Q: What is the target?

A: Crystallin lambda 1 from the bat Myotis myotis, possibly just one domain of it.

Q: Where is the site, and how does the starting minibinder sit on it?

Target: MATSAAGPVLIVGSGLIGRSWAMLFASGGFRVKLFDIEQQQITNALENIRKDMKLLEQSSSLKGSLSAEQQLFLITGCSNIQEAVEGAIHIQEGIVSPSDLDLVVSHGLGLRYAFIGPLETMHLNAEGMLSYCDRYGESMKHVLKTFGPIPEFSGATVEKVHQAMCVKVPDDPEHLAARRQWRDQCLMRLAKLKSQMPSQ

Starting binder: GSEELIRELVEFFEENAGDDEEEDMEIAMELIMFLIELYQSGEISREEFREAIAAIFEAIDERHPGILMFISEGDEIVVVVNN

A model of the two together, with the target as the first chain:
Amino acid sequence: MATSAAGPVLIVGSGLIGRSWAMLFASGGFRVKLFDIEQQQITNALENIRKDMKLLEQSSSLKGSLSAEQQLFLITGCSNIQEAVEGAIHIQEGIVSPSDLDLVVSHGLGLRYAFIGPLETMHLNAEGMLSYCDRYGESMKHVLKTFGPIPEFSGATVEKVHQAMCVKVPDDPEHLAARRQWRDQCLMRLAKLKSQMPSQ
Amino acid sequence: GSEELIRELVEFFEENAGDDEEEDMEIAMELIMFLIELYQSGEISREEFREAIAAIFEAIDERHPGILMFISEGDEIVVVVNN
């Protein structure tokens, strides 16, 4: 299809700003993966992008040489469940590097999960849990059916992840200890913040 | 070289940025659009493109910490939007 662009661009966050970034890179001919924790957010984002690109094309304001349909084709969505299942495969295929996957979790999933869990997230991202399940239940069942064998935790994949982690944090005792100390200080500050929040 | 381009783009951002995150994000997007055009025309290399994008994202992050994160390793580009 339209594959002459550079390697894929991963956008984490599908709100207004994330949609704008996805459209910008698609206008340049880049393949874009738009990731969000919730499938509904991805669905809404893709529909909004479709509408916006059509309006821009109709008004002759669409950037880039590709048509709106061609640019939209470059943008694909990734959900939380799909991302969790395909993490090791994505690293092996070179779609997402090990450090990029780690950052997606720490800056997306981890930030939210510091305050609310996965069930409350579902509840709040719809009009309650029953609404969430009515809206997304079939999609979740389809994703769960794609769960295959447990990924290998050895061999080339582990070596690739290991090398990427060592670039960030060398595996000698001094660097590991320093990183653990940094982590613990961050966790203490987060715990203090949580203690100042209203009791739920 | 790319150092001069990066300096000019970061200076442009800093001279025009204010206190509004949304307005500053729009400036960064215009600069990135310009970089995309340069990359596609062949005027800058892929590495120069990635270095310049990283510098712009660092500039906006310094002004608005945590609003956006850019990760570039190997041939891949990752943009994290803190919504």

A: The site is largely hydrophobic. The binder's second strand pairs with the target strand at L10 and V12, while its second and third helices cover target W21, L24, F25 and F30. Every structure and outcome here is computed, not measured. Each mutant is compared with the parent, the best design so far.

Q: In the binder, R46 touches target A6, F49 meets target F30, and V78 rests on target L10. What does R46K/F49I/V78M do?

A: It ranks about level, so the parent stays. K46 and I49 only graze the target, while M78 also reaches target V104. Gains and losses may cancel.

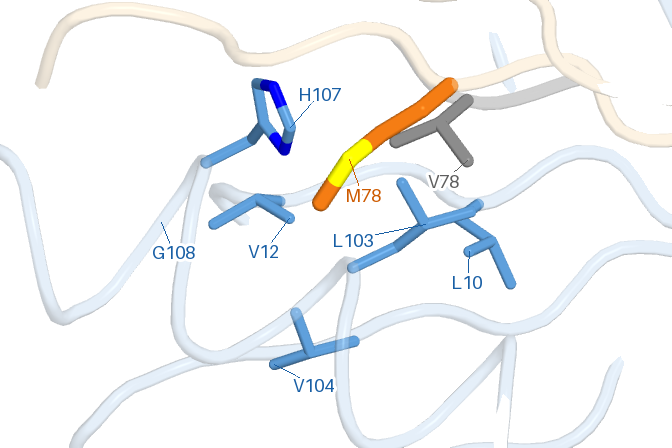
V78M near target L10 and V104, with the old side chain gray, the new one orange and target residues blue. The close-ups each come from a single predicted structure, whose polar contacts are dashed; a bond that most other predictions lack is treated as absent in the text.

Q: Binder I32, on the second helix, lies against target W21 and L24. What about I32V?

A: It is predicted to bind better and becomes the parent. V32 keeps both partners, and binder I71 gains target V104. Losing one carbon may let the helix sit more comfortably.

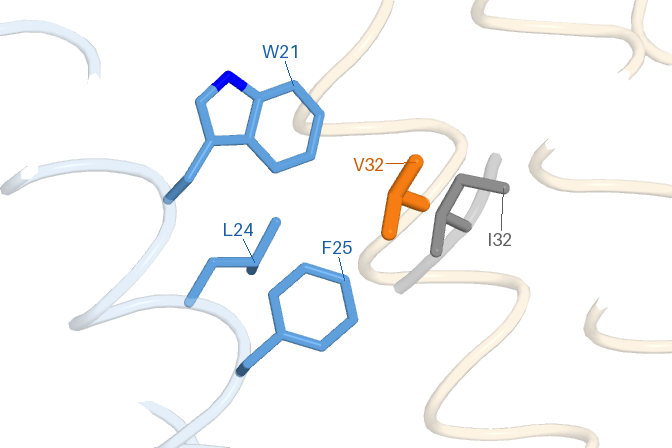
I32V beside target W21, L24 and F25.

Q: Binder M29 covers target S20, W21 and L24, and loop residue D75 brushes target I95. And M29L/D75Y?

A: By the model it is far less likely to bind, and it is dropped. It cannot be placed reliably. Branched leucine may fit worse than flexible methionine, but tyrosine could also be responsible.

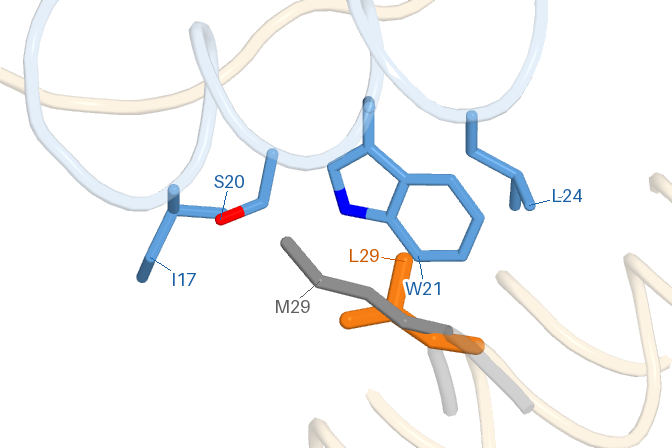
M29L with target S20, W21 and L24.

Q: Binder R46 now only skims target A6, G7 and F30. Does R46E matter?

A: Predicted affinity hardly moves, and the parent stands. E46 still skims target A6, so charge seems unimportant at this edge.

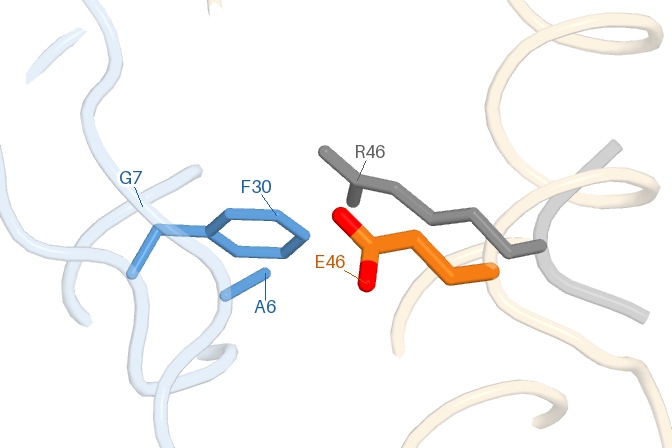
R46E near target A6, G7 and F30.

Q: Binder E76, on the second strand, contacts target P8, I95 and V96. How does E76M fare?

A: The modelled interface improves, and M76 is carried forward. It lies against target P8, L10 and D100. An uncharged, greasy chain probably suits surroundings that are mostly nonpolar and include an acid.

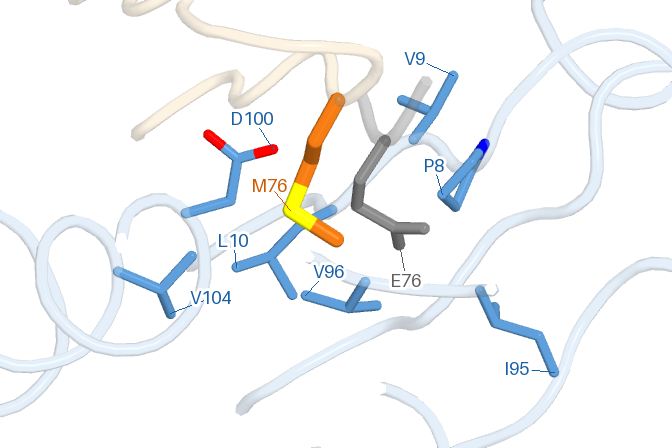
E76M among target P8, L10, I95, V96 and D100.

Q: Binder A28 grazes target W21, V78 sits on target L10, and V81 pairs with target V12 and touches I17. What of A28V/V78R/V81E?

A: It ranks far worse and is discarded, with no dependable pose. Putting charges on the hydrophobic pairing strand is a plausible cause, though no mutation is isolated.

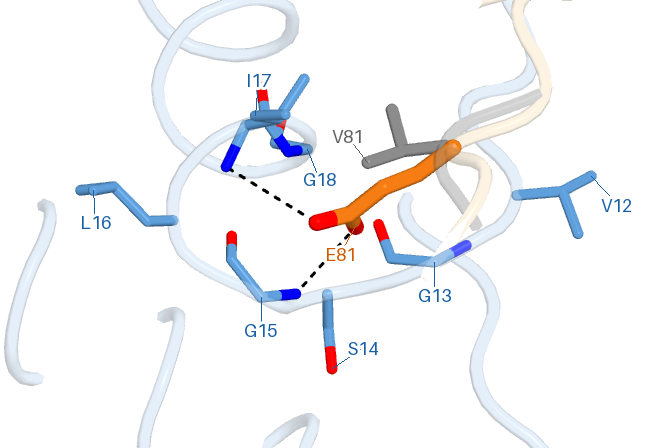
V81E near target V12 and I17.

Q: Binder M25 touches target I17 and W21, F57 also meets that tryptophan, and M76 spans target P8, L10 and D100. What happens with M25L/F57L/M76G?

A: Predicted affinity is lower, so the parent remains. The binder shifts, L25 loses target W21 although L57 keeps it, and G76 only brushes target P8. Reduced hydrophobic coverage may explain it.

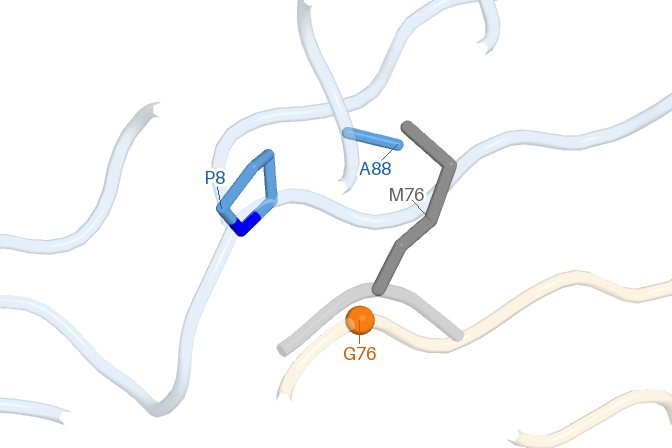
M76G near target P8 and A88, with the old binder laid onto the new pose.

Q: Take F57L/I71W/V81R. Binder F57 meets target W21, I71 lies on target L103 and H107, and V81 adjoins target V12 and I17.

A: This mutant is predicted to bind far worse and is set aside. Its position is uncertain. Tryptophan's bulk or arginine's charge could disrupt the fit, and L57 may contribute.

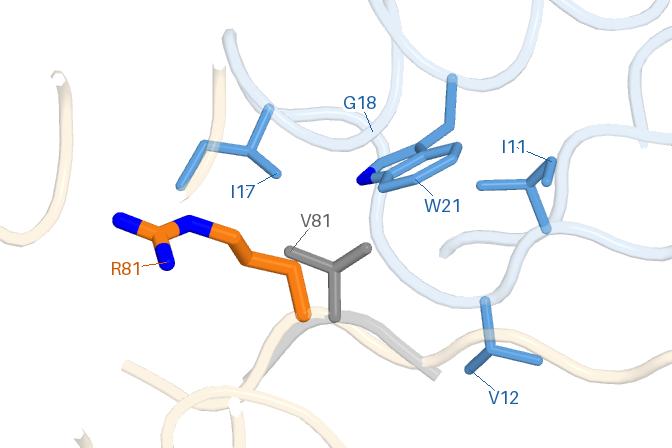
V81R near target V12, I17 and W21, with the mutant laid onto the earlier design's pose.

Q: Binder Q40 hydrogen-bonds to the backbone of target G28, D75 skims target G7 and P8, and V80 rests on target V12. What about Q40H/D75S/V80A?

A: The modelled interface deteriorates sharply, and the parent is kept. H40 preserves the bond and S75 the light contacts, but A80 scarcely reaches target V12 and the binder moves. Weaker strand packing is one possible cause.

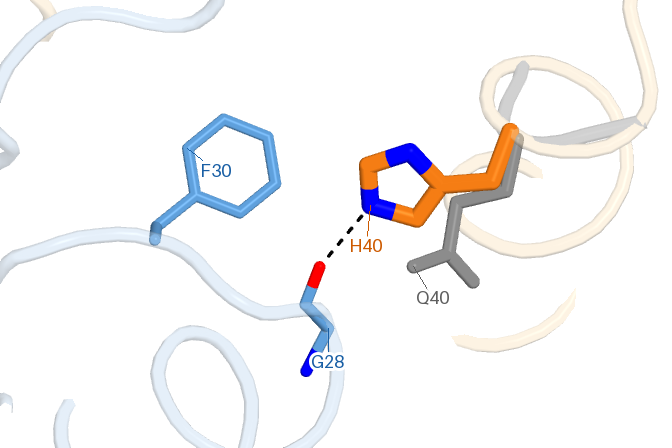
Q40H beside target G28 and F30, with the old binder laid onto the new pose.

Q: Binder V32 sits against target W21 and L24, while loop residue N82 has no lasting contact. And V32F/N82I?

A: It ranks far worse and goes no further. The model finds no reliable placement. A ring may overcrowd position 32, consistent with valine outranking isoleucine, though I82 is not tested alone.

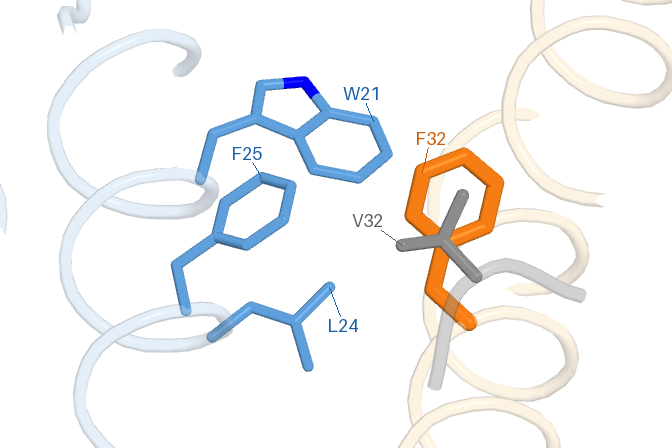
V32F with target W21, L24 and F25.

Q: Binder F57, on the third helix, leans on target W21. What does F57M do?

A: It is about as likely to bind, by the model, so F57 stays. Methionine still reaches the tryptophan, suggesting that an aromatic ring is optional.

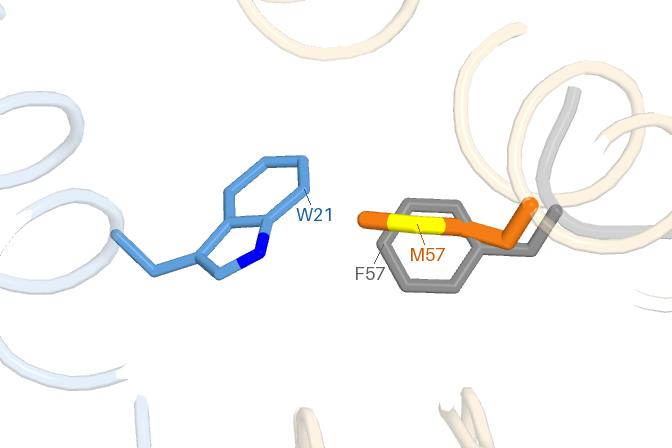
F57M beside target W21.

Q: Binder G66 is in a loop, with no regular target contact. How about G66I?

A: It is predicted to bind worse and is not kept. I66 reaches target I17, but binder M25 and L68 lose target W21, and binder I36 loses target L24. Replacing a flexible glycine may unsettle the existing packing.

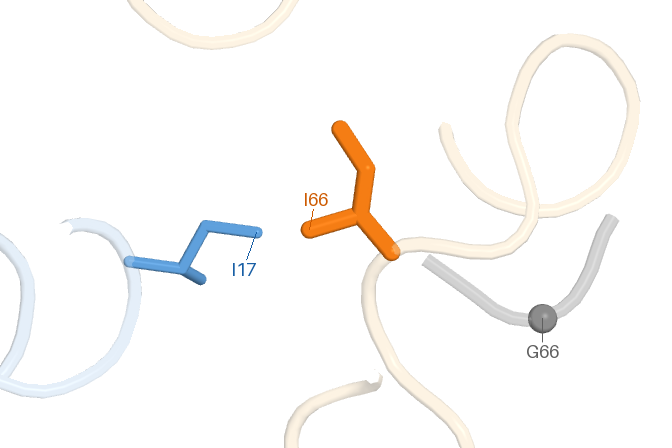
G66I near target I17, with the old binder laid onto the new pose.

Q: Binder F49 lies against target F30. What comes of F49Y?

A: Predicted affinity is lower, so phenylalanine remains. Y49 still meets target F30, but binder I53 loses target F25. The added hydroxyl may fit this nonpolar cluster poorly.

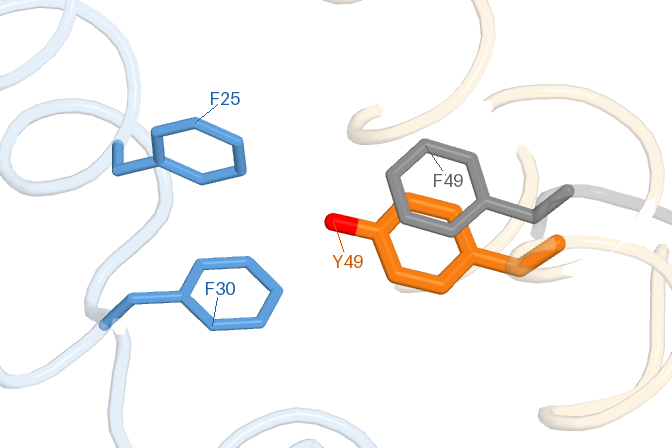
F49Y with target F25 and F30.

Q: Binder Q40 bonds to target G28, R46 grazes target A6 and G7, and L68 touches target W21. What about Q40N/R46P/L68V?

A: It ranks better and becomes the parent. N40 keeps the bond, while P46 and V68 make little contact. The binder shifts, and its Y39 and D75 gain hydrogen bonds to the target backbone at A6 and G7. Those may help, but no single mutation can be credited.

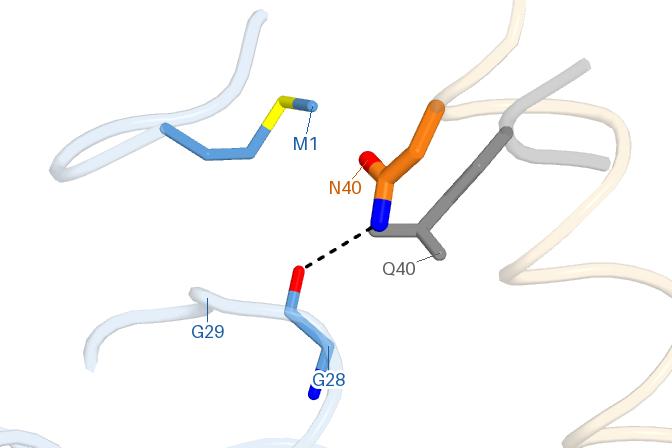
Q40N near target G28 and G29.

Q: Binder F57 meets target W21, and I77 pairs with target P8 and L10 while touching V9 and F25. And F57L/I77V?

A: By the model it is less likely to bind, so the parent holds. The pose moves, and L57 keeps its partner, but V77 loses target F25 and the backbone bond to P8. Valine may be too short, although leucine could share the blame.

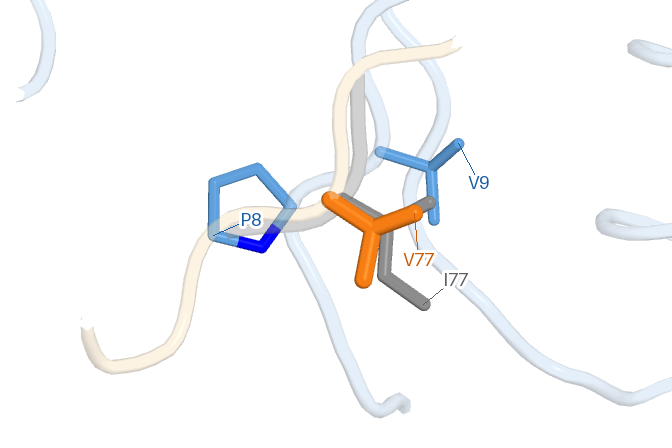
I77V near target P8 and V9, with the old binder laid onto the new pose.

Q: Binder Y39 bonds to the target backbone at A5 and A6 and touches F30. Binder V79 pairs with target L10 and V12 and contacts I11 and W21. What does Y39L/V79I do?

A: The modelled interface improves, and both mutations are retained. L39 gives up the hydrogen bonds, but I79 keeps its contacts and adds target F25, which binder I53 also regains. Fuller hydrophobic packing may outweigh the lost bonds.

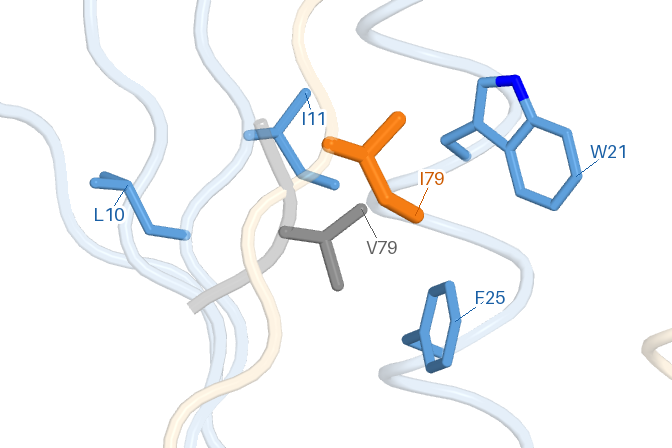
V79I among target L10, I11, W21 and F25.

Q: Binder D75 lightly contacts target A6, G7 and P8. What about D75N?

A: The ranking is essentially unchanged, and D75 stays. N75 makes similar glancing contacts and adds target G94, so the charge seems to matter little.

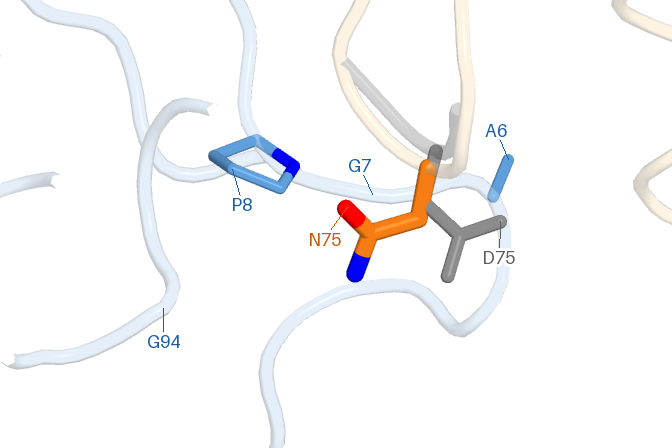
D75N near target A6, G7, P8 and G94.

Q: Which design is best overall?

A: The one carrying I32V/Y39L/Q40N/R46P/L68V/E76M/V79I. It ranks far better than the start, with a confidently predicted interface.

Final binder: GSEELIRELVEFFEENAGDDEEEDMEIAMELVMFLIELLNSGEISPEEFREAIAAIFEAIDERHPGIVMFISEGDMIVIVVNN

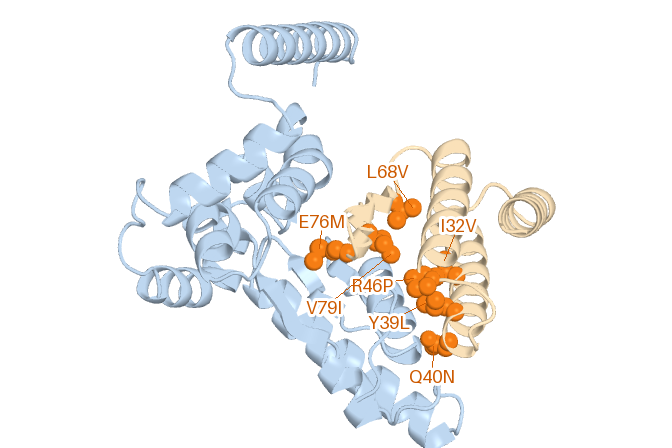
The final complex, with the target pale blue, the binder pale orange and side chains that differ from the start as orange spheres.

Q: What does this target want from a binder?

A: The predictions favor a hydrophobic strand at binder positions 77 to 81, paired with the target backbone at P8, L10 and V12, with isoleucine at 77 and 79 and valine at 78, 80 and 81. They also favor nonpolar cover over target W21, L24, F25 and F30: methionine at binder 25 and 29, compact valine at 32, isoleucine at 36 and 53, phenylalanine at 49, and phenylalanine or methionine at 57.

At the edge, binder N40 bonds to target G28, and methionine is preferred to glutamate at binder 76, although it is not among the final design's main contacts. Binder positions 46 and 75 tolerate changes in charge.

The predictions argue against tyrosine at binder 49 and isoleucine at 66. Less certainly, because these come with other mutations, they discourage charges at 78 and 81, large rings at 32 and 71, leucine at 57, and smaller side chains at 77 and 80.